# Nanobody mutants against an HPF/RaiA family ribosome-associated protein

Target sequence: MQVLFKSRDREAVRLRSFARQRIRFVFRRMDWLISKATVSMSDINGPRGGLDKRCQVQVQTPDATPVVVTSIARDWRGALDLALARAARSIIRRQQARVATRRISQREPTWTTQPDAV

Starting nanobody: EVQLVESGGGLVQPGGSLTLSCAASGFDISNYFMAWYRQAPGKKRELVAGIDQVDGTTYADSVKGRFTISRDNAKNSVYLQMNSLRAEDTAVYYCAAELYSIRRYKYEDYWGQGTLVTVSS

Modelled complex:
């Protein structure tokens, strides 16, 4: 699993190593399924009174649309942990639904049916 | 081309209720963190409520239990139900759509023009 961290905020950048460790811990049981996890952190209001710390987590899997979650909290760690927890739960729910539904759809030969055909 | 249009603001008595609506056009809100912010005169803009891409919600402490955010991806719209309104809720309310675009390596944030809510007797 590739882990990327993006931020222009000096305080948030200091958390890069912590954020990487948290990402690898939260996704440790689904690492085989995840190709890339990208975390971006920004302060919505900037230096003048950033009451809101924003963290987006995007998780890419090989066979599906990425899971994207954005959380806002008063501090960087809170925003990160909330986004990671929600992203992990979303991946689990989607994987369970995908196994039941998409495996049936993908058993037909591609050359005889297109995704937009019967 | 991208627009967020708020509606439903107005004058209301303390203890009253309002529903704000935000209609989006030019993009699909399902991929965005959708939020309501507010700004009172002379104060900083603050997050009121947000709903993430997996329907997880966040509320400011000052509005918990009184306000409810919801989204309808089929209508490309977001709502804020405001109950038990107080004078301190008086502000301009803004709808926002927030996404960090990995493809473009930048935040693609969109803002509405705002709708005024006045709570006064």
């Amino acid at each position: 699993m590739q882990v990327l961290f993006k931020s222009r905020d000096r305080e948030a950048v200091r958390l890069r190593s912590f954020a990487r460790q948290r990402i690898r811990f939260v996704f440790r049981r689904m690492d085989w399924l995840i190709s890339k996890a990208t975390v971006s952190m920004s302060d919505i209001n900037g230096p003048r009174g950033g009451l809101d710390k924003r963290c987006q987590v995007q998780v890419q899997t090989p066979d599906a649309t990425p899971v994207v979650v954005t959380s806002i909290a008063r501090d960087w760690r809170g925003a990160l942990d909330l986004a990671l927890a929600r992203a992990a739960r979303s991946i689990i729910r989607r994987q369970q639904a995908r196994v039941a539904t998409r495996r049936i759809s993908q058993r037909e030969p591609t050359w005889t049916t297109q995704p937009d055909a019967v | 081309e991208v627009q967020l249009v708020e509606s439903g603001g107005g004058l209301v008595q303390p203890g009253g209720s309002l529903t704000l609506s935000c209609a989006a056009s030019g993009f699909d809100i399902s991929n965005y963190f959708m939020a309501w912010y507010r700004q009172a005169p002379g104060k900083k803009r603050e997050l009121v409520a947000g709903i993430d891409q997996v329907d997880g919600t966040t509320y400011a402490d000052s509005v918990k239990g009184r306000f409810t955010i919801s989204r309808d991806n089929a209508k490309n719209s977001v709502y804020l139900q405001m109950n038990s309104l107080r004078a301190e809720d008086t502000a301009v309310y803004y709808c926002a759509a927030e996404l960090y675009s990995i493809r473009r390596y930048k935040y693609e944030d969109y803002w509405g023009q705002g709708t005024l809510v006045t709570v006064s007797s």

The site on this HPF/RaiA family protein is a β-sheet face with adjoining loops and a helix. The target offers a largely nonpolar strip (Val68, Val69, Thr70, Ile72), a polar patch (Ser40, Ser42, Gln56) and positive charge at Arg54, Arg74 and Arg86. Numbering is sequential along each chain and follows no antibody scheme.

Every structure and binding outcome here is computed, and none is measured. Each mutant is built from and compared with the template, meaning the best design so far, beginning with the starting nanobody.

## 1. F33S

F33S leaves the predicted hold on the target far looser than the template's. In CDR1, Phe33 rests against target Thr70 and Ile72, whereas the mutant cannot be placed reliably. Serine is probably too small and polar to cover this strip.

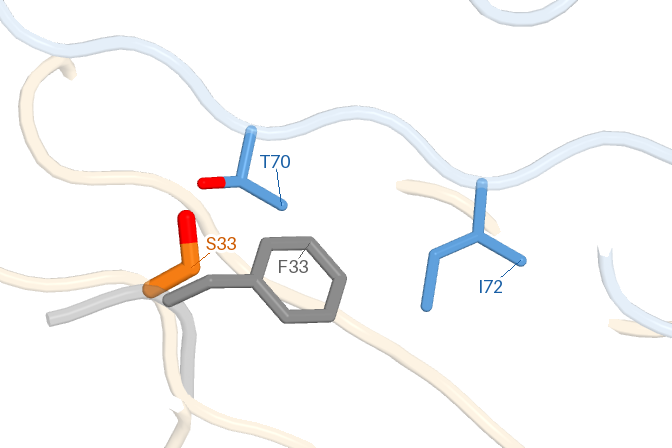
F33S overlaid on the template's pose by target Thr70 and Ile72, with the old side chain gray, the new one orange and target residues blue. Only one of the repeated predictions is pictured each time, with dashes for its possible hydrogen bonds; the text counts only contacts that most of the models share.

## 2. E98R

After E98R, the binder is predicted to hold on much more loosely than the template does. Glu98 in CDR3 forms a salt bridge with target Arg54. The mutant yields no trustworthy complex, plausibly because reversing the charge turns attraction into repulsion.

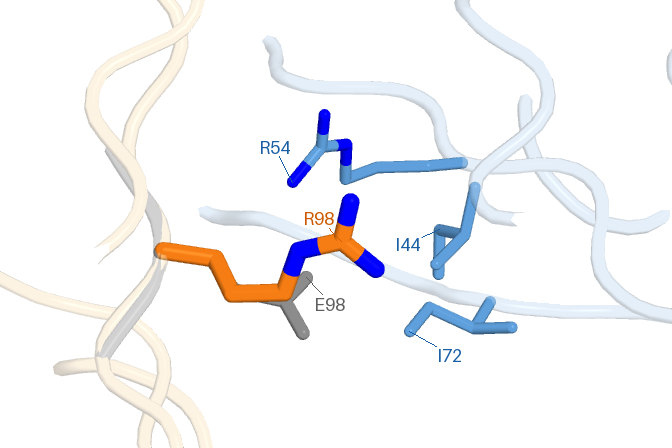
E98R overlaid on the template's pose, with target Ile44, Arg54 and Ile72.

## 3. V54A

In modelled binding, V54A makes the nanobody far inferior to the template. Val54 in CDR2 lies against target Val69. Alanine may be too short to keep that hydrophobic contact, though the mutant's placement is too uncertain to tell.

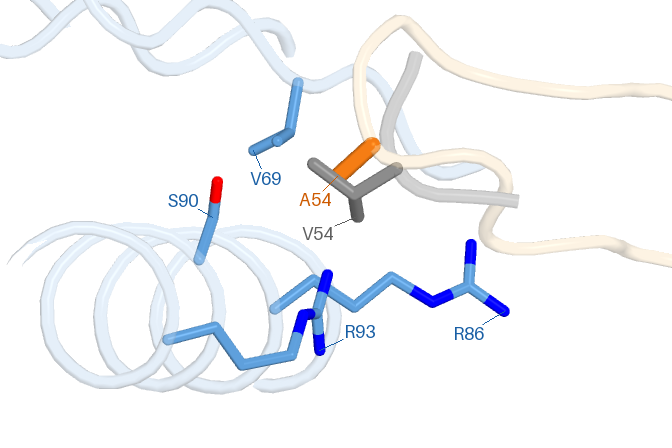
V54A with target Val69, Arg86, Ser90 and Arg93.

## 4. L99W/Y100P

L99W/Y100P renders the binder much less sticky in the prediction, with no dependable binding mode. In CDR3, Leu99 only grazes target Gln56 and Val68, while Tyr100 lies on target Lys6 and Ser40 and hydrogen-bonds through its backbone to Gln56. Proline removes the aromatic ring and restricts the backbone, and tryptophan may crowd the sheet. Either could be responsible.

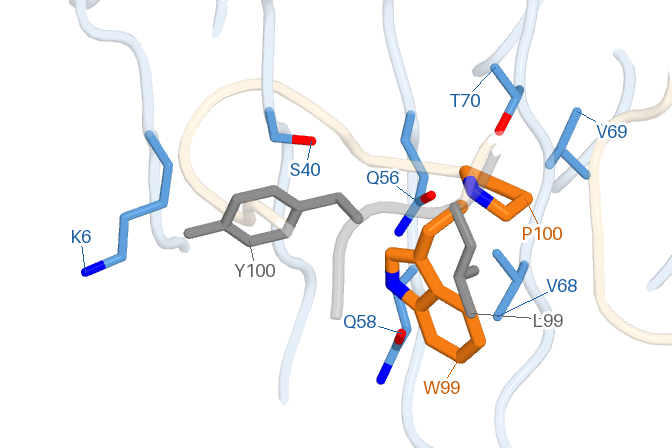
L99W/Y100P overlaid on the template's pose, near target Lys6, Ser40, Gln56 and Val68.

## 5. L99N/Y105G

Adding L99N/Y105G is expected to make binding much tighter. Asn99 hydrogen-bonds to target Gln56, which leucine only brushes, and an amide seems a better partner for this polar spot. Binder position 105, also in CDR3, has no stable contact as tyrosine or glycine, but might affect loop shape. The two contributions cannot be separated.

CDR2 adjusts too. Binder Asp52 replaces Gln53 in bonding to the target Thr70 backbone, Gln53 leaves target Val69, and binder Thr57 loses its backbone bond to target Arg86. This double mutant becomes the template.

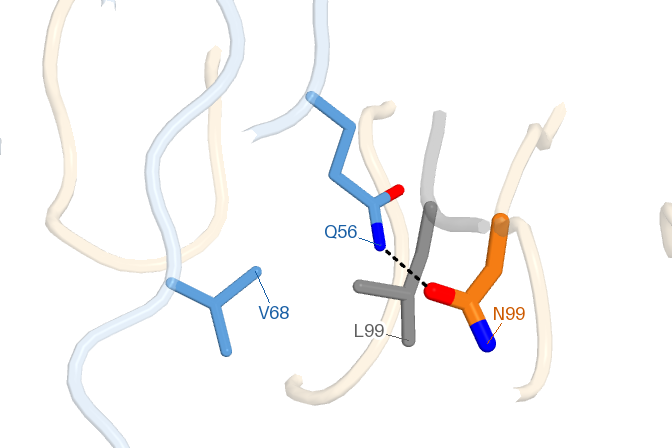
L99N with target Gln56 and Val68.

## 6. T58F

T58F leaves the computed hold about as it was. Thr58 in CDR2 touches target Ile72, and phenylalanine extends the contact to Thr70 and Ser71. Binder Asp109 also gains a salt bridge to target Arg54. The ring seems to fit without bringing a clear benefit, so the template keeps threonine.

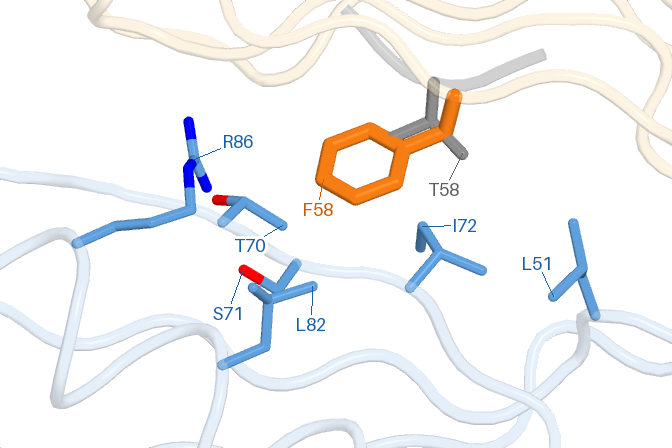
T58F among target residues including Thr70, Ser71 and Ile72.

## 7. Q53V/E98W

After Q53V/E98W, the modelled binder holds on far more loosely and finds no convincing position. In the template, Gln53 of CDR2 contacts target Val68 and hydrogen-bonds to Thr70, while binder Glu98 pairs with target Arg54. Valine's side chain cannot hydrogen-bond and tryptophan has no charge, so either loss may matter.

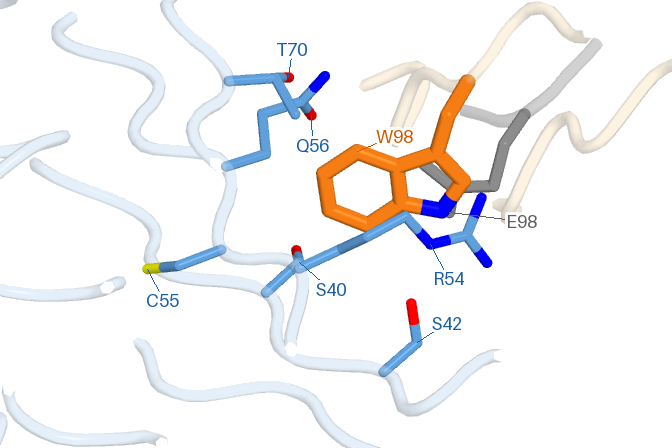
E98W with target residues including Ser42, Arg54 and Gln56.

## 8. G56R

G56R makes the binder far inferior to the template in predicted binding. Gly56 in CDR2 sits just within reach of target Arg86, and the mutant has no reliable pose to inspect. Arginine may be repelled there, or the loop may need glycine's flexibility.

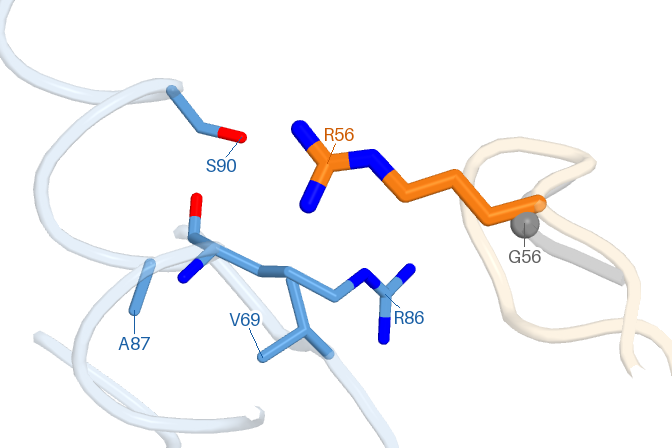
G56R overlaid on the template's pose, with target Val69, Arg86, Ala87 and Ser90.

## 9. E98Y

E98Y renders the modelled binder much less sticky toward the target. Binder Glu98 both leans on target Arg54 and pairs with its charge. Tyrosine could in principle stack on arginine, but no credible complex emerges, suggesting that a neutral ring cannot replace the carboxylate.

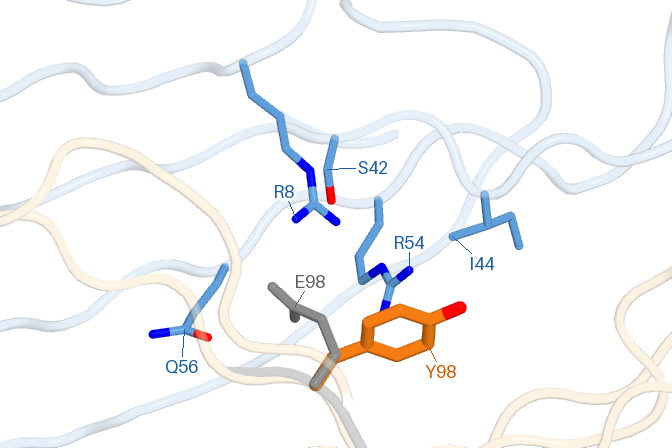
E98Y overlaid on the template's pose, near target Ser42, Ile44, Arg54 and Gln56.

## 10. E98D

Adding E98D is predicted to weaken binding. Asp98 retains the packing and salt bridge with target Arg54. The binder even gains hydrogen bonds from Arg45 to target Asn45 and from Tyr107 to target Arg8, plus a bridge from Asp109 to target Arg54. These contacts do not explain the decline, although the shorter acid may pair at a poorer angle.

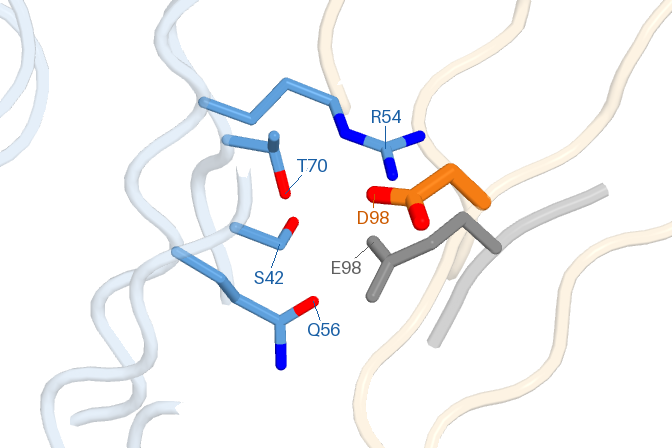
E98D with target Ser42, Arg54, Gln56 and Thr70.

## 11. Y107W

Y107W leaves the predicted hold tighter than the template's. Tyr107 in CDR3 contacts target Ser7, Arg8, Ser40 and Ser42 and hydrogen-bonds to the Met41 backbone. Tryptophan instead spreads across target Ser40, Met41, Ser42, Arg54 and Gln56. Its broader ring probably covers the small serines and their longer neighbors better.

Binder Asp109 switches its salt bridge from target Arg8 to Arg54, binder Leu47 reaches target Leu51, and binder Thr58 eases off target Ile72. Trp107 is carried forward.

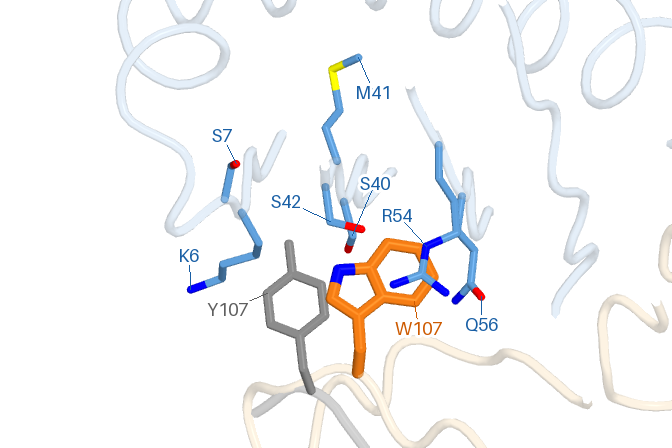
Y107W with target residues including Ser40, Met41, Ser42, Arg54 and Gln56.

## 12. G105E

After G105E, the binder is expected to hold on more loosely than the template does. Gly105 skims target Arg8, and Glu105 bonds to it through the backbone, but framework Asp61 loses its salt bridge to target Arg74. That loss, or reduced loop flexibility, may outweigh the new bond.

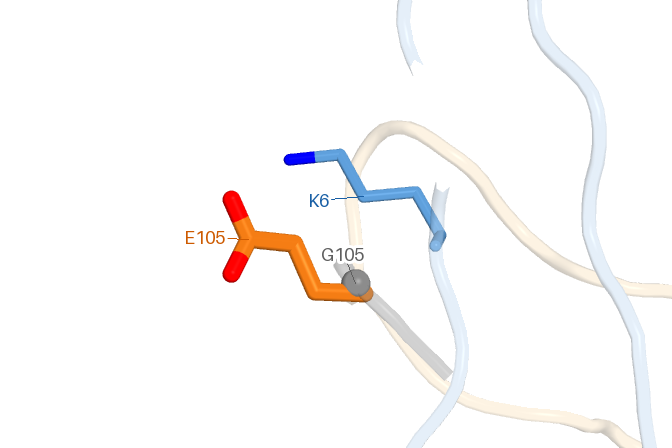
G105E with target Lys6.

## 13. I102R/W107Y

In computed binding, I102R/W107Y makes the nanobody inferior to the template. Ile102 in CDR3 rests on target Thr38 and Gln58, whereas arginine sits near the like charge of target Lys36. Binder Tyr107 bonds to the target Ser40 backbone and still touches Ser40, Ser42 and Arg54, but gives up Met41 and Gln56. Undoing Y107W probably explains at least part of the decline, so the cost of Arg102 itself is uncertain.

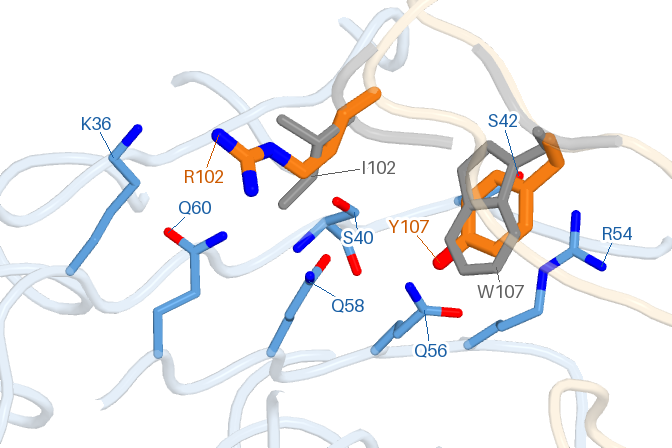
I102R/W107Y with target residues including Lys36, Ser40, Arg54 and Gln58.

## 14. Q53T

Q53T renders the binder less sticky in the prediction. In the current template, Gln53 lies along target Val68 and Val69 and hydrogen-bonds to the backbone and side chain of Thr70. Threonine bonds only to the target Val68 backbone, apparently lacking the reach. Binder Val54 gains contact with target Ser90, while binder Asp52 slips off target Thr70.

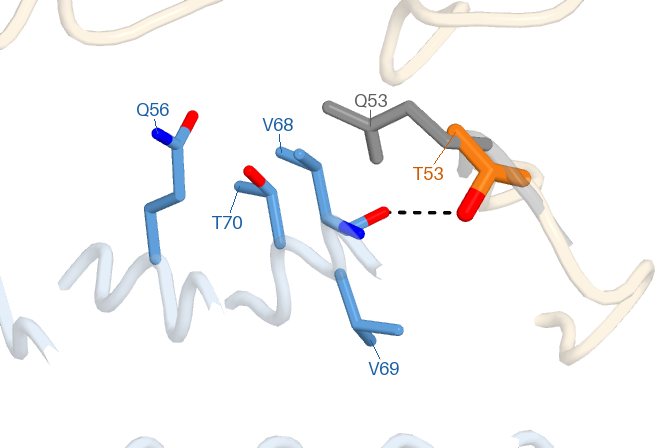
Q53T with target Gln56, Val68, Val69 and Thr70.

## 15. V54E

Adding V54E makes little difference to predicted binding. Glu54 keeps contact with target Val69, reaches Val67 and Ser90, and forms a salt bridge with Arg94. Its methylene groups may supply packing that alanine cannot.

Elsewhere, binder Thr58 and Trp111 engage target Arg86 and Ile44, respectively. Binder Leu47 trades target Leu51 for a backbone bond to target Asp52, and binder Asp61 loses target Arg74. Gains and losses seem to cancel, and Val54 stays.

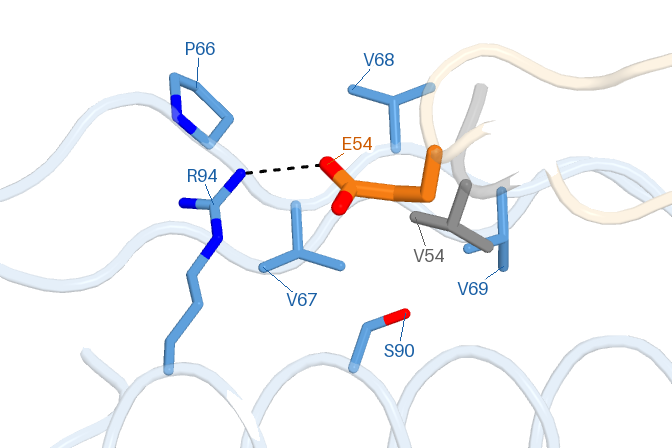
V54E with target residues including Val67, Val69, Ser90 and Arg94.

## 16. T58A

T58A leaves the modelled hold looser. Binder Thr58 now only brushes target Leu51, Ile72 and Arg86, and alanine makes no lasting contact. So small a change hardly explains the result, though threonine's branched side chain may support the local backbone.

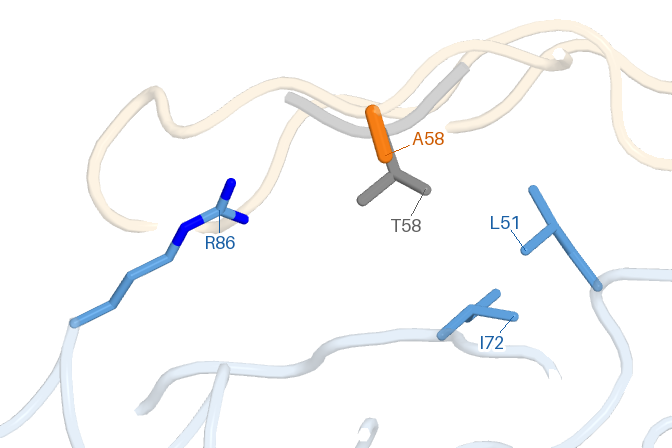
T58A with target Leu51, Ile72 and Arg86.

## 17. E98M

After E98M, the binder is predicted to hold on far more loosely. Methionine lies against target Ile44 and Arg54 but cannot form glutamate's salt bridge. Binder Tyr37 and Asp52 also lose their packing with target Ile44 and Thr70, respectively. Together with the other mutations at this position, this points to a need for negative charge.

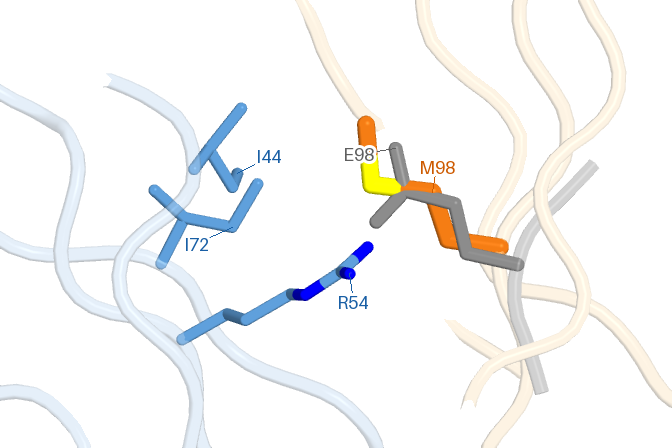
E98M with target Ile44, Arg54 and Ile72.

## 18. I29F

I29F makes the binder superior to the template in predicted binding. Neither side chain at this CDR1 position makes sustained contact with the target. Binder Trp107 gains packing against target Thr70 as binder Asp52 loses it. The contacts give no direct explanation, but phenylalanine may settle the loops from within the nanobody. Phe29 joins the template.

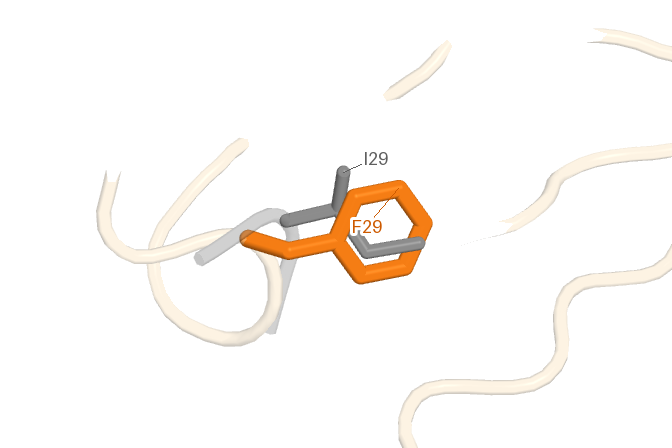
I29F, with no target residue near enough to be drawn.

## 19. Q53D

Adding Q53D is expected to make binding much weaker. Asp53 still touches target Val68 but loses glutamine's contact with Val69 and its hydrogen bonds to Thr70. Binder Asp52 also comes off target Val69. Like threonine, aspartate is probably too short, and its charge may be an added burden on this largely nonpolar strip.

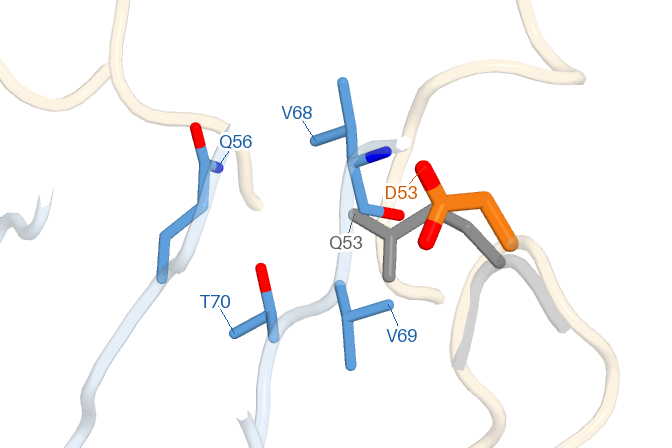
Q53D with target Gln56, Val68, Val69 and Thr70.

## The best design and what the target wants

The top-ranked design carries I29F/L99N/Y105G/Y107W. It is predicted to bind far better than the starting nanobody, and its interface is modelled with confidence.

Final sequence: EVQLVESGGGLVQPGGSLTLSCAASGFDFSNYFMAWYRQAPGKKRELVAGIDQVDGTTYADSVKGRFTISRDNAKNSVYLQMNSLRAEDTAVYYCAAENYSIRRGKWEDYWGQGTLVTVSS

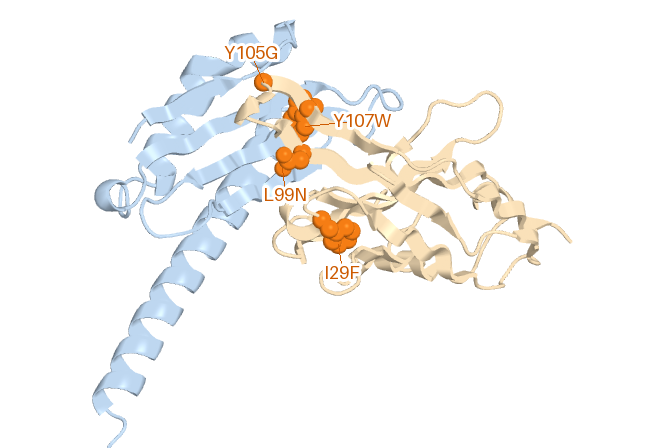
The whole final complex, with the target pale blue, the binder pale orange and side chains that differ from the start as orange spheres.

Along the target strip from Val68 to Ile72, the predictions favor a binder with an aromatic Phe33, a long, neutral Gln53 that hydrogen-bonds to target Thr70, and enough side chain at position 54 to cover target Val69. Valine and glutamate both serve there.

Opposite target Arg54, they favor Glu98. Aspartate costs some predicted affinity, and every mutant with a neutral or positive replacement loses much more. Binder Asp52, Asp61 and Asp109 continue the pattern, pairing with target Arg86, Arg74 and Arg54. On the polar patch, the preferred binder lays Trp107 across the sheet and keeps Tyr100 and Ile102. Asn99 and Gly105 are favored as a pair, and Phe29 appears to help indirectly.

The predictions argue against shrinking binder residues 33, 53, 54 or 58, replacing Gly105 with glutamate, or placing arginine beside the target's positive charges. They also show that added contacts alone do not ensure a better design.